# Tuning a helical minibinder against a Bradyrhizobium DUF6306 protein

A cysteine lies amid leucines, a valine and acidic side chains on a helical face of the target, a DUF6306 domain-containing protein from an unclassified Bradyrhizobium. A basic loop runs nearby, and a 67-residue minibinder is modelled across both. Every structure and binding effect here comes from computation, not experiment.

Target: MGNTELQQPTNLGDTVHDYSSPACWMHEVDPGYLGYWSREEVLVFLKSLLEQERGGTKAFANIGQAANLKIADLILGSELDQGEICVLLQKEIAMRGGAVAVPRKRLTNEHRTKCSLEHAIASATANQTELVQAIEQAVSNIFDAELSSHLNRMLHLHRKQLVRIKTLFT

Starting binder: MSFTLRDLKELLSKFIDDEEFSIAAYMISPRGETVLEDMSKMSEKEQDEFIEKVLEELREEGFIAPD

Folding the sequences together gives this model.
């Protein structure tokens, strides 16, 4: 399984005695060798996650449209949280050289928005549950500590949103 | 006289779909209320012009859909 013979020493004539710089050496290690996702696998995940998070913005917008004023006002914070996450994901994708698809305006936008409050809540609950599961399954595969930290913060935020939804409707 | 996040949502609905509110509102007032206080001091025309300018920037940067 593991293969230590791939760790060839540097040649002796190079006078490379600064092996005392392990941070530089670790910086050059291929994440896939350590069992982490490659840059390409991370990008696939982030793009998929962004699409699911855009589904979240739609789901909370549907609650806000269908709900009475009091509930719609309580949901505004959740809508802002979704916006923050979408913006963060777009930046993380761009940083890694990924192309972010520009959101498309719906061609038949007036005919899709009529749903009951009960259905809108169920849709948001399903969306947030799927997001929690996706992030939980992915976070241990992320080599970049800063990205891993962002994903953990998103995970906690989505868990709080699920609690909030349940509190509003129990 | 105060300008609330709900007022911002209603204003934005003149110019963008409801689904884009989350991104636009975050970019306009990221978890802070200072921009909302500034907007409460504007006329309706000034509010519209400010929002149109911000939205054009967001479209150019790819955060929301183009016109």
């Amino acid at each position: 399984m593991g293969n230590t013979e791939l760790q060839q020493p540097t040649n002796l004539g190079d006078t490379v005695h600064d092996y005392s710089s392990p941070a530089c050496w670790m910086h050059e290690v291929d994440p896939g060798y350590l069992g982490y996702w490659s840059r390409e696998e991370v990008l696939v995940f982030l793009k998929s996650l962004l699409e699911q998070e855009r589904g979240g913005t739609k789901a909370f917008a549907n609650i806000g449209q269908a709900a009475n004023l009091k509930i719609a006002d309580l949901i505004l914070g959740s809508e802002l949280d979704q916006g923050e996450i979408c913006v963060l994901l777009q930046k993380e994708i761009a940083m890694r050289g990924g192309a972010v698809a520009v959101p498309r305006k719906r061609l038949t936008n007036e005919h899709r928005t009529k749903c009951s409050l009960e259905h809108a809540i169920a849709s948001a609950t399903a969306n947030q549950t799927e997001l929690v599961q996706a992030i939980e399954q992915a976070v241990s595969n992320i080599f970049d500590a800063e990205l891993s930290s962002h994903l953990n913060r998103m995970l906690h935020l989505h868990r709080k949103q699920l609690v909030r939804i349940k509190t509003l409707f129990t | 006289m105060s300008f609330t996040l709900r007022d911002l949502k209603e204003l934005l609905s003149k110019f963008i779909d409801d689904e884009e509110f989350s991104i636009a509102a975050y970019m306009i007032s990221p978890r802070g209320e200072t921009v909302l206080e500034d907007m409460s001091k504007m006329s309706e025309k000034e509010q519209d012009e400010f929002i149109e300018k911000v939205l054009e920037e967001l479209r150019e940067e790819g955060f929301i859909a183009p016109d």

Each candidate mutates the parent, the best design so far, and is compared with it.

## 1. F21M/G62L

With F21M/G62L, predicted affinity falls far below the parent's. In helix 2, the binder's F21 rests against target L76 and E79, while loop residue G62 grazes target Q90 and V102. The candidate cannot be docked reliably. Losing a rigid ring or crowding the loop could each be responsible.

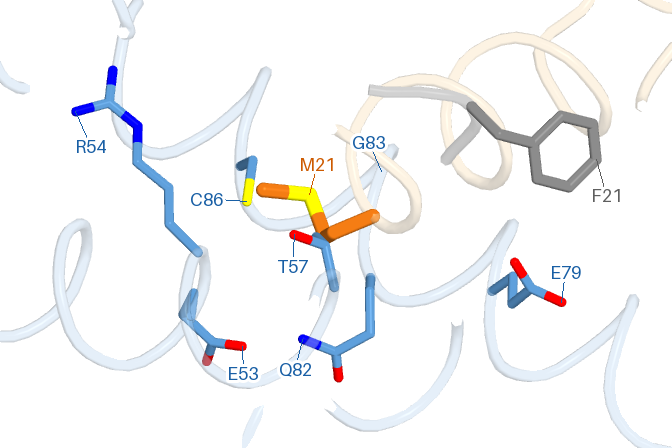
F21M on the parent's pose near target T57, E79 and C86, with the old side chain gray, the new one orange and target residues blue. In every panel, a dashed line is a polar contact in that particular model; only those that persist from model to model count as bonds in the text.

## 2. K9Y/E19M/A65L

Under K9Y/E19M/A65L, predicted binding goes down sharply. In the parent, K9 of helix 1 pairs with target E79, E19 of helix 2 pairs with target R106, and loop residue A65 lies against target K105. Removing both charges forfeits those salt bridges, a possible reason why no dependable binding mode emerges.

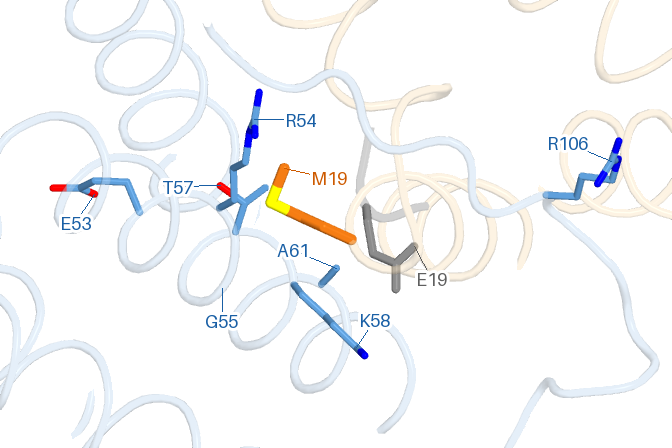
E19M near target T57, K58, A61 and R106.

## 3. I51V/D67N

The binder takes on I51V/D67N, and a predicted enhancement follows. Position 51, in helix 4, stays clear of the target, while the new terminal asparagine brushes target K105. So light a contact does not explain the gain. Both mutations enter the parent.

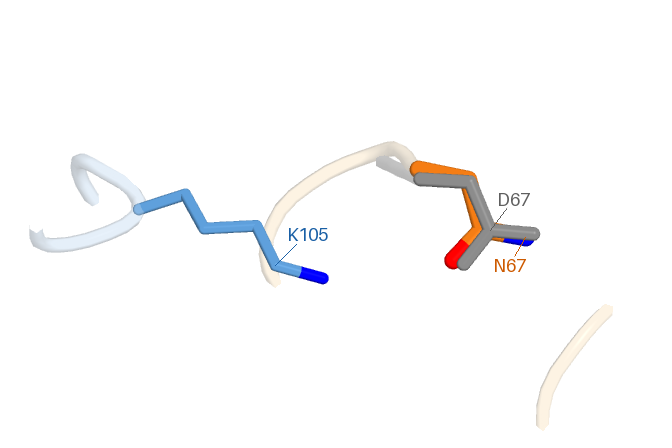
D67N beside target K105.

## 4. E19D/I23P/Y26R

Modelled affinity is greatly diminished with E19D/I23P/Y26R. All three lie in helix 2, where E19 reaches target R106, I23 covers target C86, and Y26 spans target G83, E84 and V87. The model finds no convincing placement. Proline disrupts helical hydrogen bonding and is a natural suspect, though the other mutations may contribute.

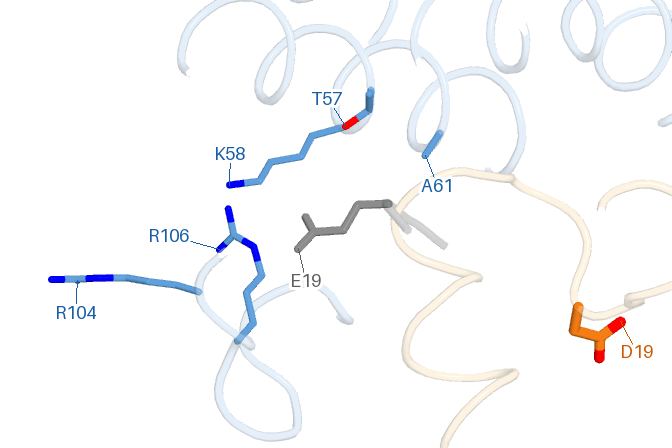
E19D on the parent's pose near target K58, R104 and R106.

## 5. I23V/R31F/A65I

With I23V/R31F/A65I, binding is expected to drop steeply. The shorter V23 only skims target C86, F31 gives up helix 2's salt bridge to target E84, and I65 leaves target K105. The binder shifts, also losing its E19 salt bridge and F63's contact with target V87. Added hydrophobicity seems of little use when it does not reach the target.

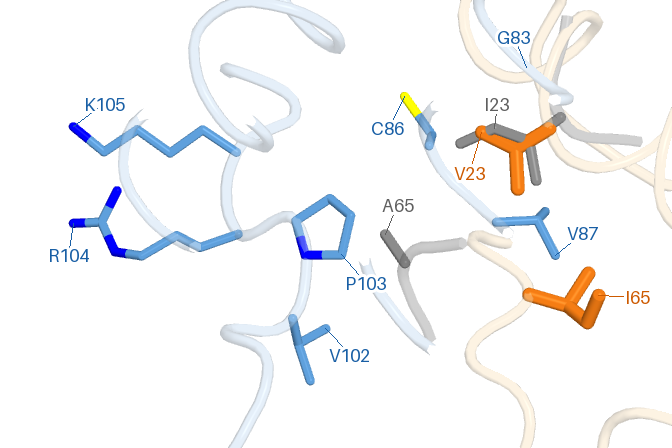
I23V and A65I with target C86, V87 and K105.

## 6. E19A/R31E/G62N

E19A/R31E/G62N has no net effect on predicted binding. The binder's salt bridges to target R106 and E84 disappear, while N62 keeps the backbone hydrogen bond that glycine makes to target Q90. Both bridges thus appear dispensable here, although relieving repulsion between binder R31 and target R153 might offset their loss. The parent stays.

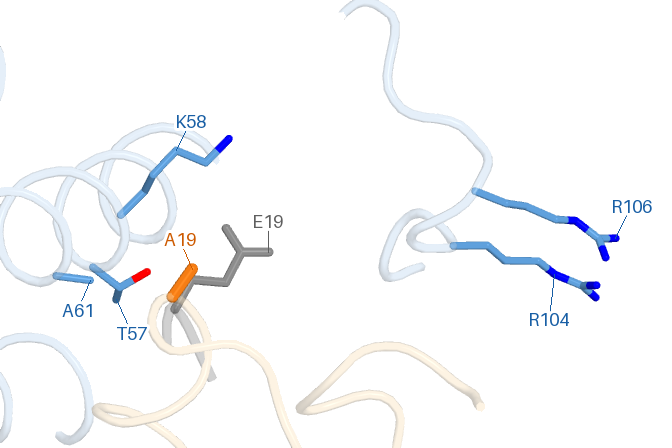
E19A near target T57, K58, A61 and R106.

## 7. E19L/F63G

For E19L/F63G, computed affinity is much reduced. L19 trades the bridge to target R106 for a faint touch on target R104. In the binder's final loop, glycine removes the ring that covers target V87 and Q90. Since candidate 6 tolerates losing the bridge, the missing ring is the likelier cause.

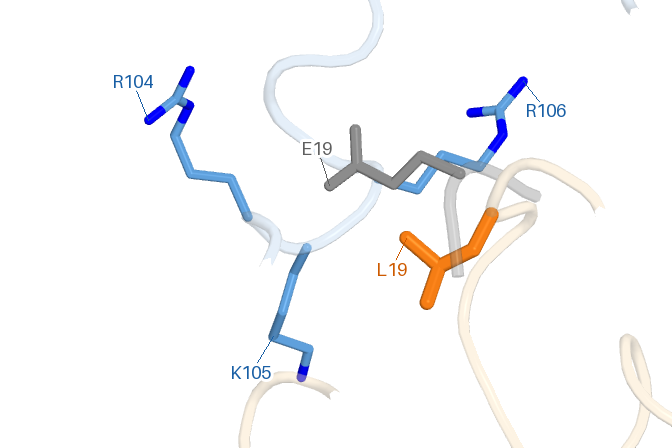
E19L near target R104, K105 and R106, with the parent laid onto the new pose.

## 8. L5G/F63G

Predicted binding goes far down with L5G/F63G. The parent's L5, in helix 1, leans on target L76, and its F63 covers target V87. Stripping both side chains removes nonpolar contact at two separate places, plausibly why the candidate cannot be positioned with confidence.

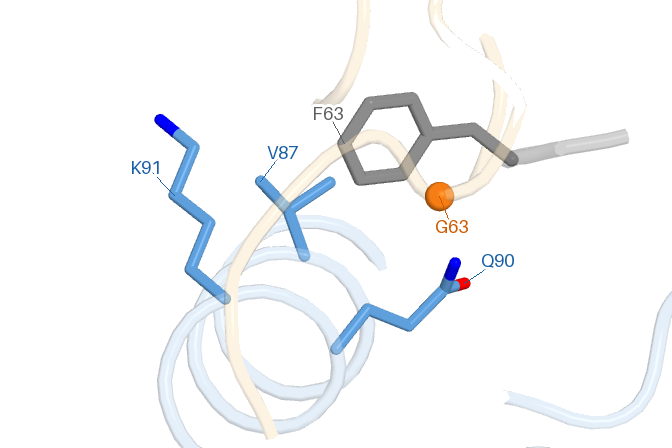
F63G on the parent's pose near target V87, Q90 and K91.

## 9. Y26H/F63W

The change Y26H/F63W brings a large predicted impairment. H26 still meets target E84 and V87 but leaves G83, while W63 extends to target K91. Elsewhere, binder E19 loses its salt bridge and binder S22 its hydrogen bond to the backbone of target E79. The bulkier tryptophan may disturb the fit, but its effect cannot be separated from the histidine's.

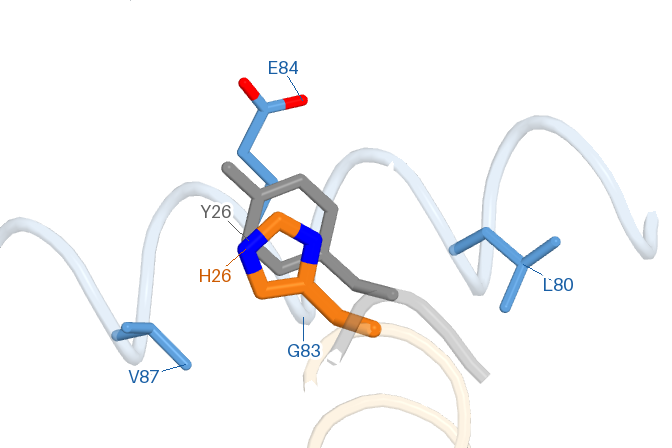
Y26H with target L80, G83, E84 and V87.

## 10. K53R/F63Y/N67D

Predicted affinity is retained with K53R/F63Y/N67D. Y63 covers target V87 and Q90 just as phenylalanine does, suggesting that a six-membered ring suits this spot with or without a hydroxyl. R53, in helix 4, stays off the interface, and D67 still grazes target K105. None is carried forward.

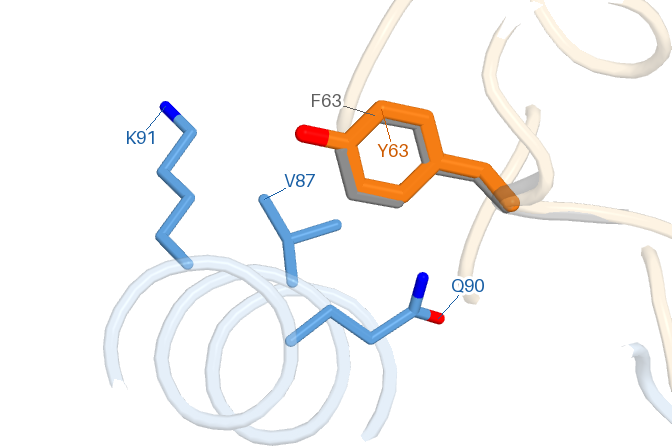
F63Y with target V87, Q90 and K91.

## 11. S29V/T34N/L58T

With S29V/T34N/L58T, modelled binding goes up substantially. V29 in helix 2 touches target L80 lightly, as serine does, while loop residue N34 and helix 4's T58 make no lasting target contact. A salt bridge appears between binder D18 and target R112. Valine is a reasonable neighbor for leucine, but the local contacts hardly account for so large a gain. All three join the parent.

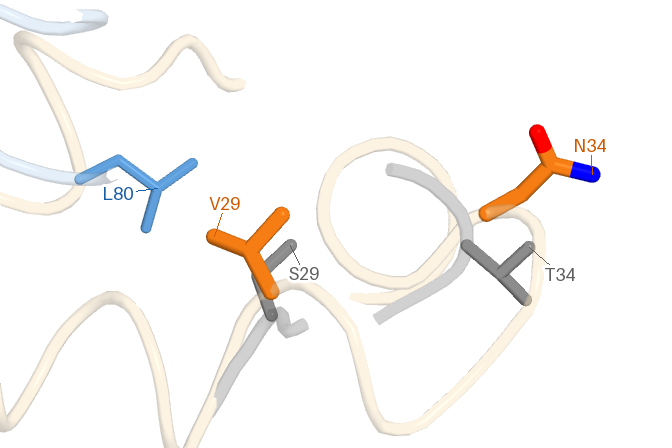
S29V and T34N, with target L80.

## 12. M1G/P30A/E60K

After M1G/P30A/E60K, the prediction is enhanced binding. None of these positions, at the N terminus and in helices 2 and 4, steadily contacts the target. Elsewhere, binder L5 gains contact with target L80 and binder I23 with target V87, while salt bridges from binder K9, D17 and D18 vanish. Replacing proline may let helix 2 settle better, though the gain belongs to the set. This becomes the parent.

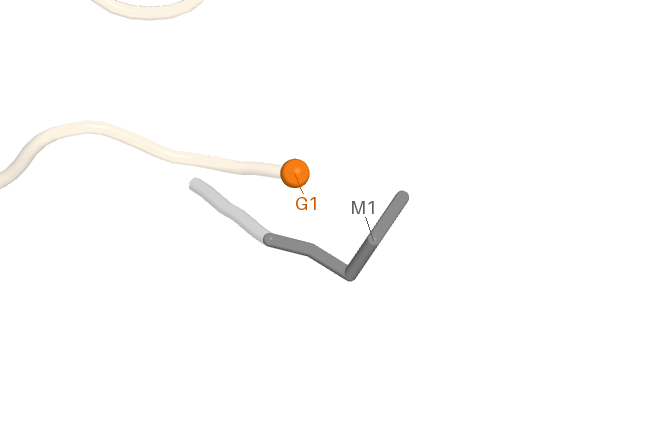
M1G, with no target residue close enough to draw.

## 13. Y26A/N67D

Computed affinity holds about level with Y26A/N67D. A26 still sits against target G83 and E84 but cannot reach V87, and D67 remains lightly against target K105. Binder I23 also leaves target V87, while binder K9 regains its bridge to target E79. The tyrosine ring therefore seems optional, perhaps because other contacts compensate. The parent is kept.

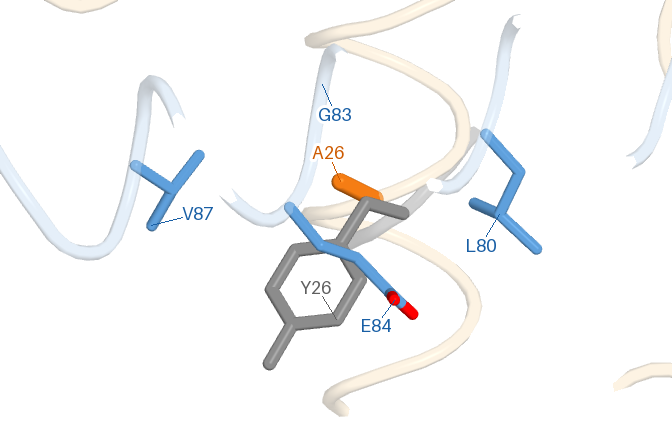
Y26A with target L80, G83, E84 and V87.

## 14. R6I/E19A/V29T

Binding is predicted to go down with R6I/E19A/V29T. I6, in helix 1, touches target D73 and L76 but cannot pair with the aspartate as arginine does. A19 loses target R106. The more polar T29 loosens the parent's now close contact with target L80, which binder L5 also leaves. Because E19A is tolerated in candidate 6, positions 6 and 29 are the stronger suspects.

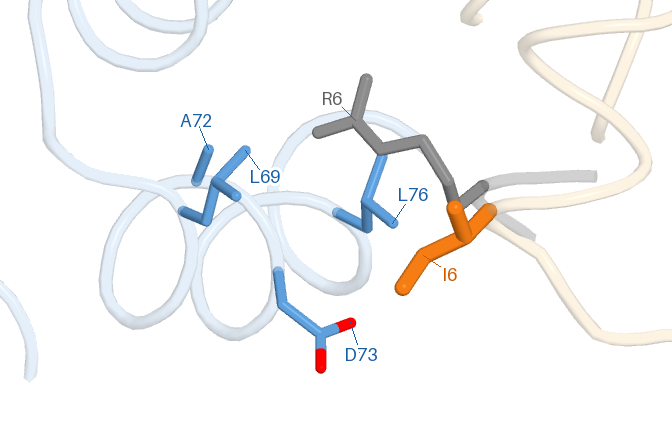
R6I with target L69, A72, D73 and L76.

## 15. A25V/M27V/F63P

The binder receives A25V/M27V/F63P, with severe predicted impairment. In helix 2, V25 presses closer to target L80, but V27 largely loses methionine's hold on target V87. P63 abandons target V87, Q90 and K91 for V100. The binder shifts and its I23 also leaves target V87. Uncovering that valine probably costs more than the new polar contacts elsewhere repay.

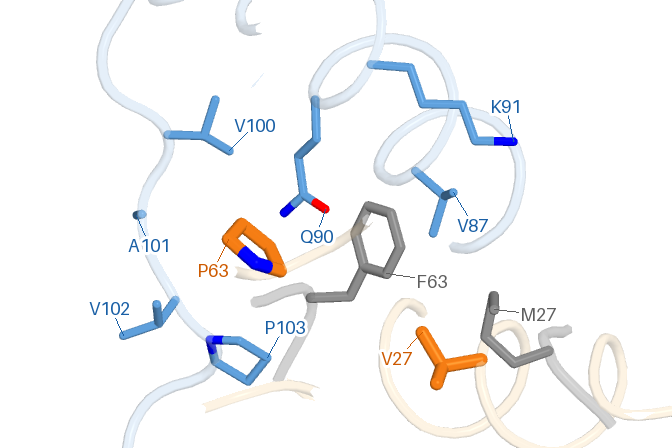
F63P and M27V with target V87, Q90, K91 and V100.

## 16. S22L/Y26T

With S22L/Y26T, expected affinity is heavily diminished. In helix 2, the parent's small S22 lies lightly against target T57, E79, L80 and G83, one turn from Y26. No trustworthy complex emerges for the candidate. Since alanine is tolerated at 26, ring loss alone is a poor explanation. Leucine may crowd the site, or branched threonine may suit the helix badly.

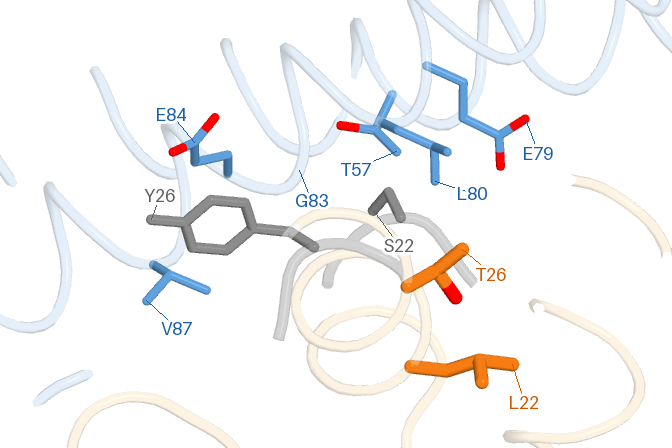
Y26T and S22L with target T57, E79, G83 and V87.

## 17. E19R/I23Q/A65V

Under E19R/I23Q/A65V, modelled binding declines. Q23 keeps contact with target C86 and V87 and adds a hydrogen bond to target Q90, while V65 spreads across target P103, R104 and K105. R19 loses the bridge to target R106 and puts positive charge beside that basic loop. Repulsion, or a polar amide on a nonpolar patch, may outweigh the added contacts.

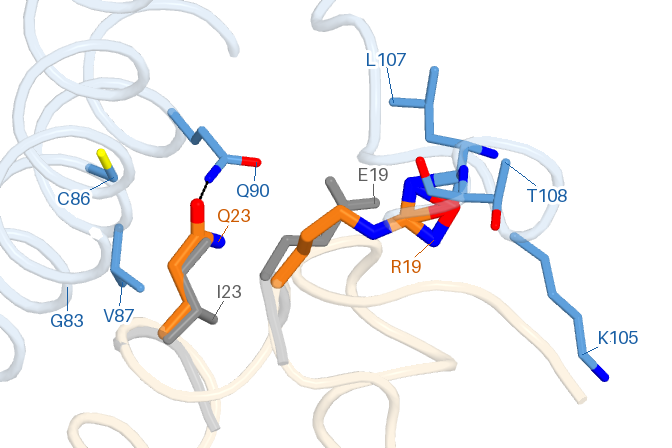
I23Q and E19R with target C86, V87, Q90 and L107.

## 18. R6D/E19K/A25K

R6D/E19K/A25K produces a large predicted loss of binding. The parent's R6 pairs with target D73, its E19 pairs with target R106, and its A25 grazes target L80. The candidate has no reliable docked structure. Both charge reversals would set like charges face to face, and K25 would bring a long, charged side chain toward the leucine.

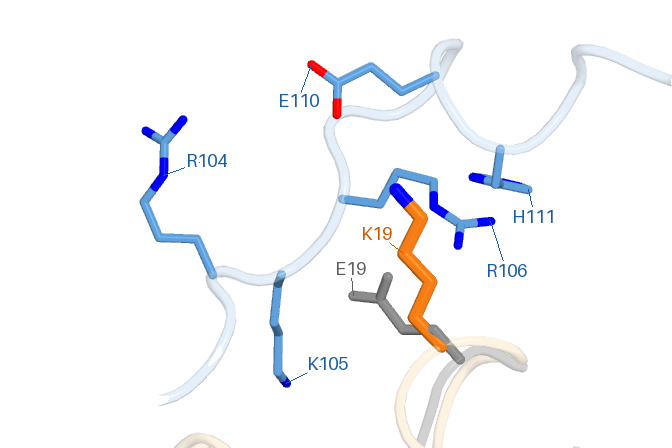
E19K on the parent's pose near target R104, K105 and R106.

## What this target wants from a binder

The best design is candidate 12, with a confidently modelled interface and predicted binding far better than the start's. It carries M1G, S29V, P30A, T34N, I51V, L58T, E60K and D67N, nearly all outside direct contact.

Final binder: GSFTLRDLKELLSKFIDDEEFSIAAYMIVARGENVLEDMSKMSEKEQDEFVEKVLEETRKEGFIAPN

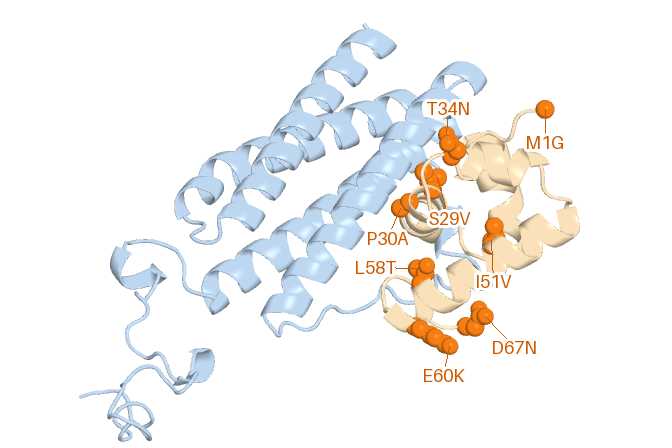
The final complex, with the target pale blue, the binder pale orange and side chains that differ from the start as orange spheres.

The predictions favor nonpolar cover along the target's helical face: binder L5, F21 and V29 over target L76 and L80, and binder I23 and M27 over the target C86 and V87 patch. Binder position 63 does best with phenylalanine or tyrosine against target V87 and Q90. Small residues appear to suit binder positions 22, 25 and 65, and position 26 accepts tyrosine or alanine.

Among charges, the predictions favor arginine at binder position 6, opposite target D73. Binder E19 complements target R106, although alanine can be tolerated there.

They disfavor positive charge at binder position 19, proline at 23, and glycine, proline or tryptophan at 63. Since every candidate combines mutations, these preferences remain inferences. Overall, the predictions favor preserving the central contacts while varying the scaffold around them.